Target, the Pit accessory protein from Bacteroidales: MERKGDRVSDKIFEELNSTFITPFDREDINNLANKLDDVTDYINSCAKRIVLYHPKRIPNSAVQLGELLKEAAAHINHAVSELDDLKKDAKKIKKYCSQLHVIENSADDVYENFLIDLFENEKDAVEVIKLKEIMHELERAADAAEDVGKIIKTIIVKYA

Starting minibinder: DKVSESEELEAFRIALLIAAEEALKKVKKLIEKIKKVIEFLDEAPPDKDSEKTHEKVRKFFIKLIKKYVKEVVGIVDEILDAIIEAFRAMLRRR

Modelled complex:
């Protein structure tokens, strides 16, 4: 049985599809919410793997990825803070979102350098698997954070 | 002492897991609130002046998005602090 709230949501989408002008695309907002959930899920998955796998060591690059994710969160916060007037602040919002792309590129570089060092210097294959999976979740979180920025940019383009 | 160090690291890992699970619960609750904003648009009264109706709905929607997204991002920032501290604690024990 469907929930009452789900049926109301379907009716809203049907009415919006029949109108020419809407203030926001509902799918963009739903995608924003889901992608923020993805960021949190990847970070939680990283924490779970630390507990489950008991790695013998953590690379310094793990701190680097964590700090880059904090920068991404700050940029998302700033971009959202400027949504009050899309015409006035669209350029500023686009700048914050473009910095998320830069942050993701930096995270990708940190992760790739970590992989090179891992496969060159870690002799215990089980530790390679543990560390790779932990670090991959952080890199996935950075990818998802960039996707949040892309969705915000889509909203700006549609409604500025 | 090796036993004391192992117990400290395990307690730190457990604390990290508890913090991460609590953060995830809070985020999922906030996500549900965002989805309720989408449903709220049916409840907004129609205004015969469509410009006023669009602006009123837009301002309300932006206010709610700002509130919930900023709360989610704040929770993300908190759990990242906990994870970074866990990483630094593990680095110091080597």
């Amino acid at each position: 049985m469907e929930r009452k709230g789900d049926r109301v949501s379907d009716k809203i989408f049907e009415e919006l599809n029949s109108t020419f002008i809407t203030p926001f695309d509902r799918e963009d907002i739903n995608n924003l919410a889901n992608k923020l959930d993805d960021v949190t899920d990847y970070i939680n998955s990283c924490a779970k793997r630390i507990v489950l796998y008991h790695p013998k060591r953590i690379p310094n690059s793990a701190v680097q990825l964590g700090e880059l994710l904090k920068e991404a969160a700050a940029h998302i916060n700033h971009a959202v803070s400027e949504l009050d007037d899309l015409k006035k602040d669209a350029k500023k919002i686009k700048k914050y979102c473009s910095q998320l792309h830069v942050i993701e590129n930096s995270a990708d570089d940190v992760y790739e350098n970590f992989l090179i060092d891992l496969f060159e210097n870690e002799k215990d294959a089980v530790e390679v698997i543990k560390l790779k999976e932990i670090m991959h979740e952080l890199e996935r979180a950075a990818d998802a954070a960039e996707d949040v920025g892309k969705i915000i940019k889509t909203i700006i383009v549609k409604y500025a | 002492d090796k036993v004391s160090e192992s117990e400290e690291l395990e307690a730190f890992r457990i604390a990290l897991l508890i913090a991460a699970e609590e953060a995830l619960k809070k985020v999922k609750k906030l996500i549900e609130k965002i989805k309720k904003v989408i449903e709220f648009l049916d409840e907004a009264p129609p205004d015969k002046d469509s410009e006023k109706t669009h602006e009123k709905v837009r301002k309300f929607f932006i206010k709610l998005i700002k509130k919930y997204v900023k709360e989610v991002v704040g929770i993300v920032d908190e759990i990242l602090d906990a994870i970074i501290e866990a990483f630094r604690a593990m680095l110091r024990r080597r």

The binder lays two helices along a largely helical face of the target. Helix 1 runs past target Ala33, Asp37, Thr40 and Val51, while helix 2 covers a mostly nonpolar stretch from target Phe24 through Leu36 and Ile43 to Ile58. None of these binders has been made or tested, so all structures and outcomes are computed predictions.

## Round 1

Problem: What is the predicted binding consequence of L17Q, E39Q, F87W and R94L together?

Solution: Decline. Binder Phe87, on helix 2, sits in a hydrophobic pocket of target Ile50, Ile58, Ala62, Val63 and Leu138. The larger tryptophan hydrogen-bonds to the backbone of target Arg57 but leaves Val63 and Leu138. On helix 1, Gln17 gives up leucine's packing against target Lys48 and Val51. Either loss could matter; binder positions 39 and 94 make no steady contact before or after.

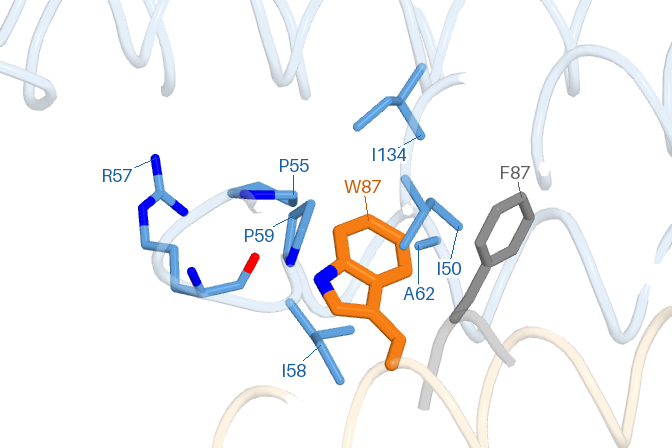
F87W with the old binder laid onto the new pose: old side chain gray, new one orange, and target residues including Ile50, Arg57 and Ile58 blue. The close-ups each come from a single predicted structure, whose polar contacts are dashed; the text follows the consensus of the predictions, so the two can differ.

## Round 2

Problem: Report the expected binding outcome of L16F, K35N, V76T and D81Q relative to the running best.

Solution: Likely severely impaired. The variant cannot be placed reliably, so its contacts are unknown. Originally, binder Leu16 rests against target Ala47 and Ile50, binder Val76 meets target Thr40, and binder Asp81 pairs with target Lys70; binder Lys35 only grazes the surface. Added bulk, added polarity or lost charge could each be responsible.

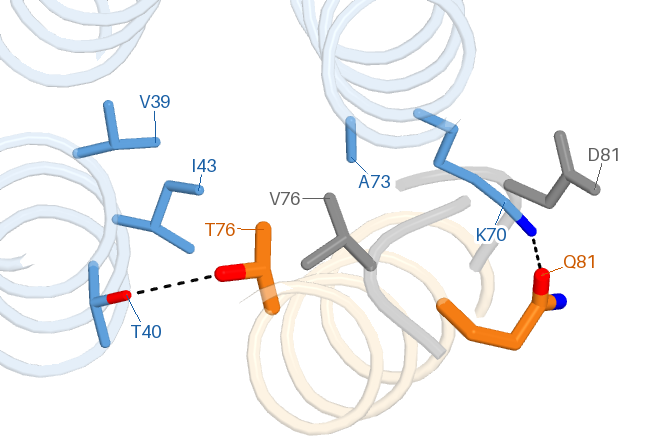
V76T and D81Q, with target Thr40, Ile43 and Lys70.

## Round 3

Problem: Is E21D with V27Y predicted to improve binding, or is it a liability?

Solution: It's a predicted liability. On helix 1, the shorter Asp21 loses glutamate's salt bridge to target Lys48. Binder Tyr27 trades valine's contact with target Thr40 for packing and a hydrogen bond at Asp37. The pose shifts, and binder Lys28 loses its salt bridges to target Asp37 and Asp41, which the new bond probably cannot repay.

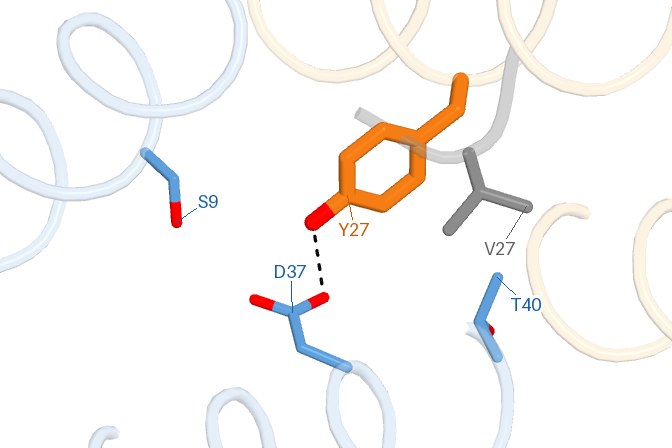
V27Y, with target Asp37 and Thr40.

## Round 4

Problem: Could you tell me whether I31V with F87I improves predicted binding over the running best?

Solution: No, predicted binding declines. Binder Ile87 retains only target Ile58 and Val63, suggesting an underfilled pocket. The pose shifts, and binder position 31, now valine, contacts target Asp37 instead of Ala33. Both side chains shrink, and their effects cannot be separated.

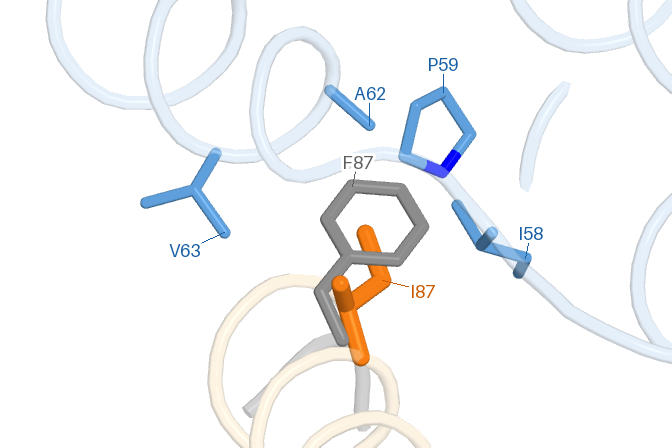
F87I, with the old binder laid onto the new pose, beside target Ile58 and Val63.

## Round 5

Problem: Is I84F likely to make the binder stickier toward the target?

Solution: No, likely less sticky. Binder Ile84, on helix 2, lies against target Gly66, Glu67 and Lys70. Phenylalanine keeps these and adds Val63, but across the interface binder Val27 and Ile31 lose target Thr40 and Ala33. Glycine lets helices approach closely, so a ring here may disturb their fit.

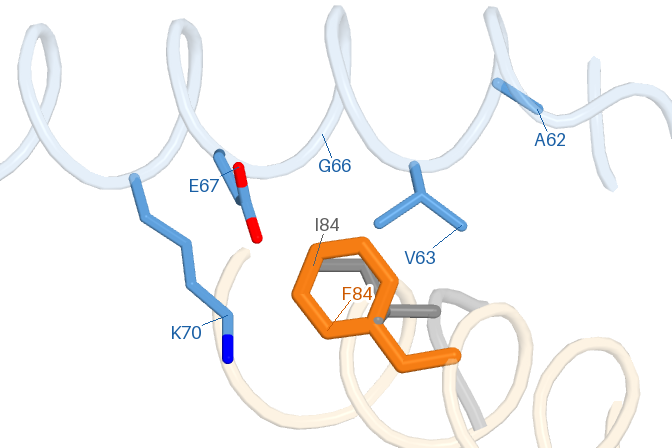
I84F, with target Val63, Gly66, Glu67 and Lys70.

## Round 6

Problem: Is F87L predicted to reduce binding to the target?

Solution: Yes, it sharply reduces predicted binding, and no dependable pose emerges. This lone mutation isolates binder Phe87. Leucine is also hydrophobic, so the pocket around target Ile50, Ile58 and Leu138 probably needs the ring's particular size and shape.

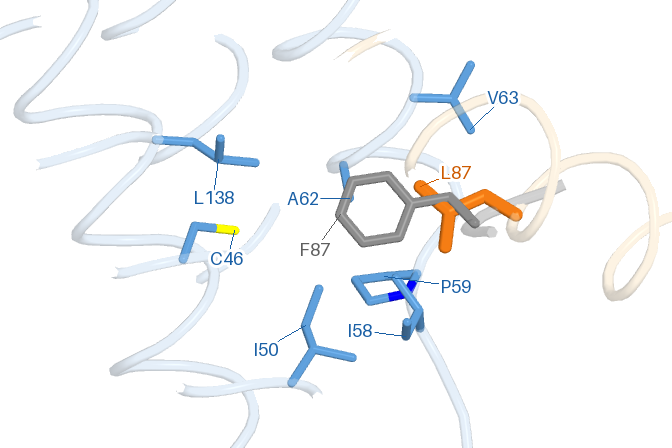
F87L, with target Ile50, Ile58, Val63 and Leu138.

## Round 7

Problem: What is the predicted binding consequence of I34Y?

Solution: None. Binder Ile34, on helix 1, touches target Ala33, whereas tyrosine finds no steady partner. Binder Tyr68 picks up Ala33, which may compensate. The starting design remains the running best.

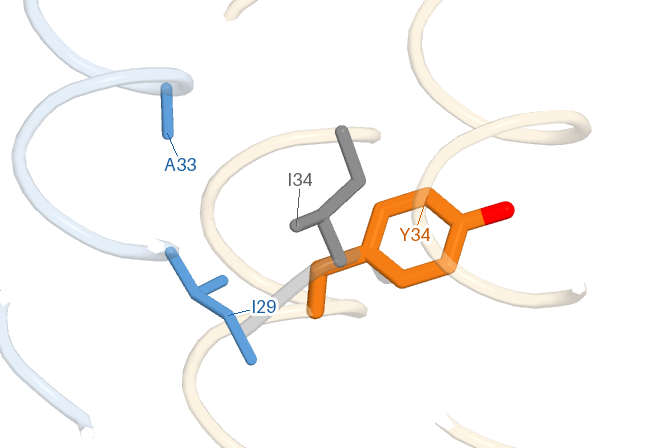
I34Y, with target Ile29 and Ala33.

## Round 8

Problem: Report the expected binding outcome of E39K and V76I relative to the running best.

Solution: Likely improved. Binder position 76, midway along helix 2, switches from target Thr40 to Val39, and isoleucine's extra carbon may fill this nonpolar spot better. Binder position 39 has no steady contact with either charge, though an indirect contribution remains possible. Both mutations are carried forward.

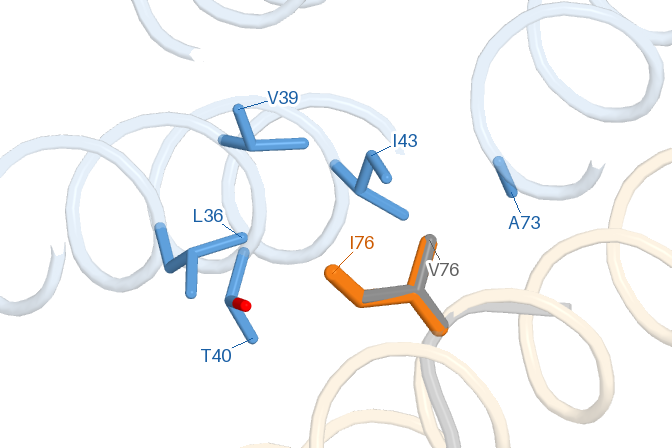
V76I, with target Val39, Thr40 and Ile43.

## Round 9

Problem: Is R13Q with V57I predicted to improve binding, or is it a liability?

Solution: Neither; it's predicted to be neutral. Binder Arg13, on helix 1, lies against target Val51 and His54 and hydrogen-bonds to the Pro55 backbone. Glutamine instead touches target Ile50 and bonds to His54, an apparently even exchange that suggests the charge is dispensable. Binder position 57 makes no steady contact either way. Neither mutation is kept.

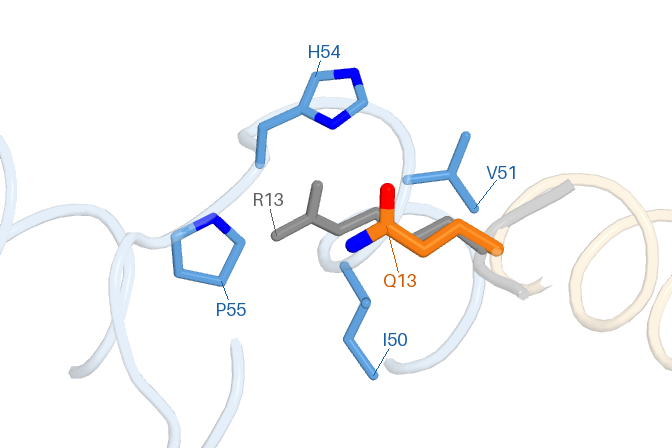
R13Q, with target Ile50, Val51, His54 and Pro55.

## Round 10

Problem: Could you tell me whether I84F improves predicted binding over the present running best?

Solution: No, predicted binding declines steeply. The ring again adds target Val63 to isoleucine's contacts, but binder Glu10 and Arg13 lose hydrogen bonds to target His54 and Pro55, and binder Val69 leaves target Leu36. Local bulk may be unsettling distant parts of the interface.

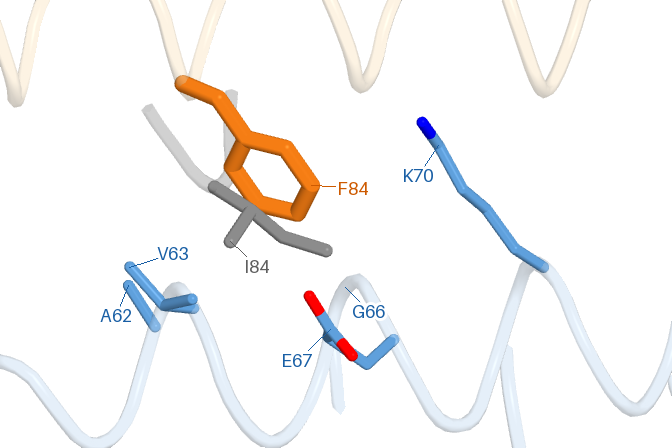
I84F, with target Ala62, Val63, Gly66, Glu67 and Lys70.

## Round 11

Problem: Are H54K and R92P likely to make the binder stickier?

Solution: No, stickiness is likely unchanged. These positions lie toward opposite ends of helix 2. Binder His54 brushes target Ile21, and lysine brushes Phe20 instead. Binder Arg92 has no steady partner, and proline only skims target Arg57 and Ile58. Proline disrupts helices, but perhaps costs little so near the terminus. The running best stays.

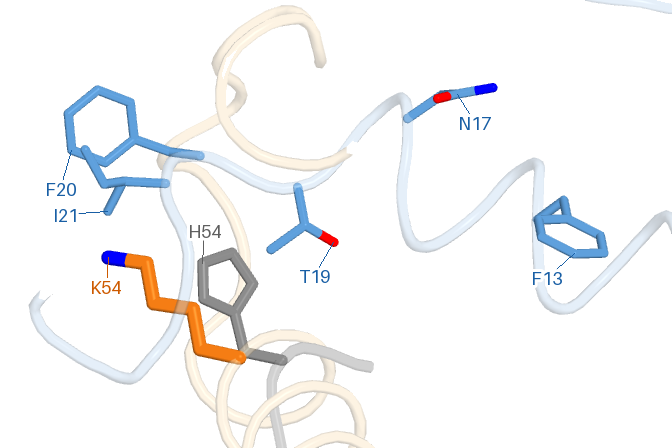
H54K, with target Phe20 and Ile21.

## Round 12

Problem: Are R13Y, F61M, D77N and M90I together predicted to reduce binding?

Solution: No, they increase predicted binding. Binder Tyr13 gives up arginine's backbone hydrogen bond but spreads over target Ile50, Val51 and His54, a patch that plausibly suits a ring. On helix 2, Met61 touches target Ile29 where phenylalanine touched Phe24, and Ile90 adds target Arg57 to methionine's contact with Ile58. Binder Asn77 forfeits aspartate's salt bridge to target Lys70. No single mutation can claim the gain, and all four are carried forward.

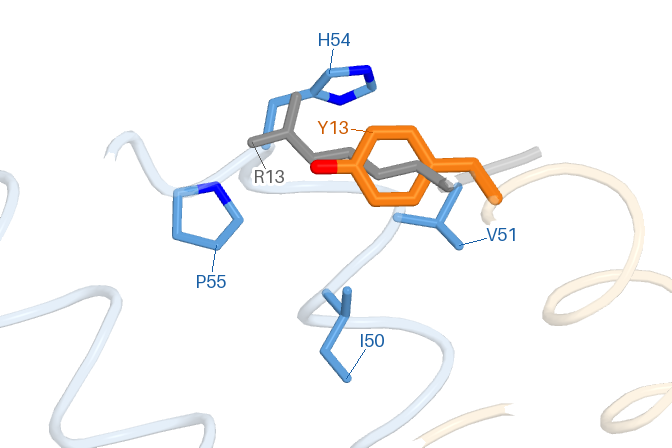
R13Y, with target Ile50, Val51 and His54.

## Round 13

Problem: What is the predicted binding consequence of V73L with F87Q?

Solution: Decline, and a large one. Binder Gln87 keeps target Ile58 and Val63 but loses Ile50, Ala62, Ile134 and Leu138. A polar amide is a poor match for this pocket and, given F87L, the likelier culprit. Binder Leu73 keeps valine's contacts with target Ala73 and Ile76 and adds Asn77.

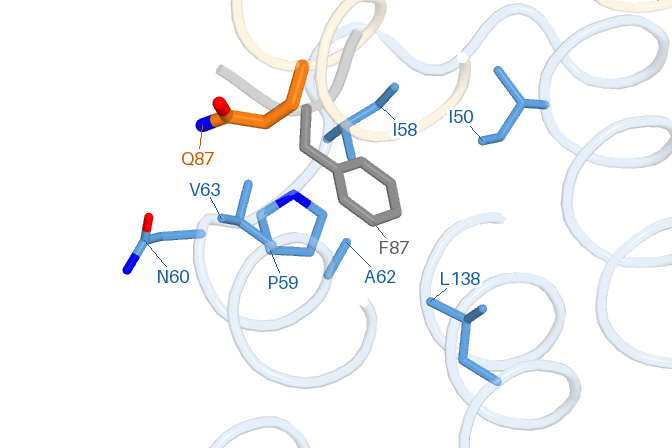
F87Q, with target Ile50, Ile58, Val63 and Leu138.

## Round 14

Problem: Report the expected binding outcome of I31L relative to the running best.

Solution: Likely improved. Binder Ile31, on helix 1, now touches target Asp37, and leucine reaches Ala33 as well. One turn along, binder Lys35 gains a hydrogen bond to target Asn30. Leucine has the same volume but branches farther from the backbone, so shape probably explains the gain. It is carried forward.

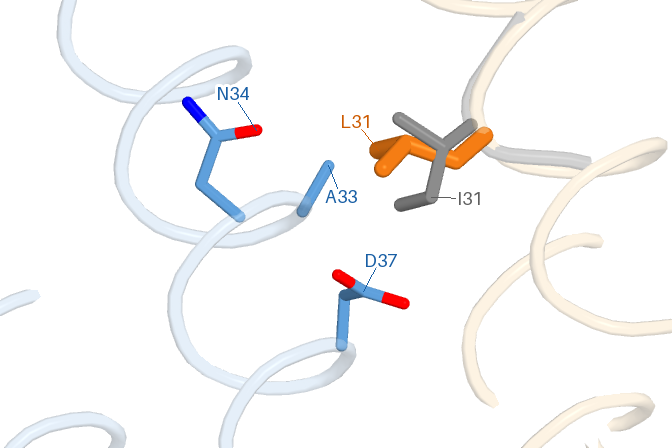
I31L, with target Ala33, Asn34 and Asp37.

## Round 15

Problem: With Leu31 in place, is I84F predicted to improve binding, or is it a liability?

Solution: It's predicted to be a serious liability. Phenylalanine keeps target Gly66 and Glu67 and again adds Val63, but neighboring binder Phe87 loses target Ile134 and Leu138. Here the extra bulk may keep that ring from settling into its pocket.

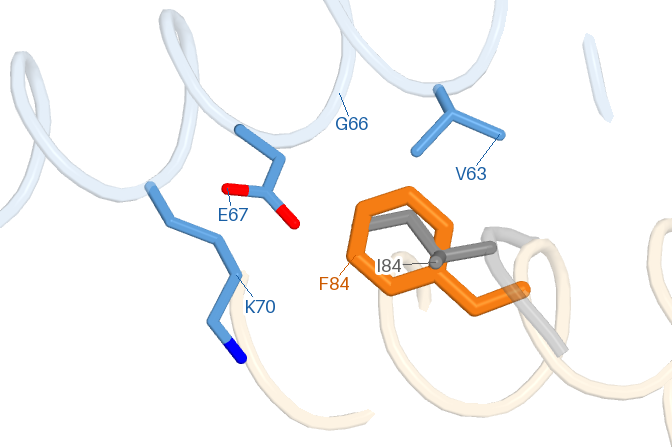
I84F, with target Val63, Gly66 and Glu67.

## What the predictions favor

The best design comes from round 14 and carries R13Y, I31L, E39K, F61M, V76I, D77N and M90I. Its interface is modelled with confidence, and it is predicted to bind far better than the starting design.

Final minibinder: DKVSESEELEAFYIALLIAAEEALKKVKKLLEKIKKVIKFLDEAPPDKDSEKTHEKVRKFMIKLIKKYVKEVVGIINEILDAIIEAFRAILRRR

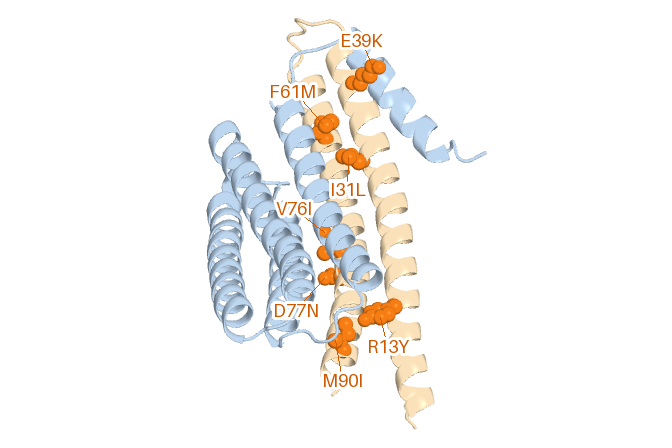
The final complex, with the target pale blue, the binder pale orange and side chains that differ from the start as orange spheres.

Above all, the predictions favor phenylalanine at binder position 87, in the pocket of target Ile50, Ile58, Ala62, Val63, Ile134 and Leu138. Next door, position 84 favors isoleucine against target Gly66, and on helix 1, position 31 favors leucine over target Ala33 and Asp37. Binder Tyr13, Met61, Ile76 and Ile90 offer useful-looking packing, though each is supported only as part of a group.

Along the middle, nonpolar binder Val69, Val72, Ile79 and Leu80 cover target Leu36 and Ile43. Complementary charges flank them: binder Lys28 with target Asp37 and Asp41, binder Asp81 with target Lys70, and binder Arg88 with target Glu67. Most of these positions are never varied, so their importance is inferred from the model.

The predictions argue against smaller, larger or polar replacements at binder position 87, against phenylalanine at 84 despite its added contact, and, more tentatively, against combinations that cost helix 1 its salt bridges.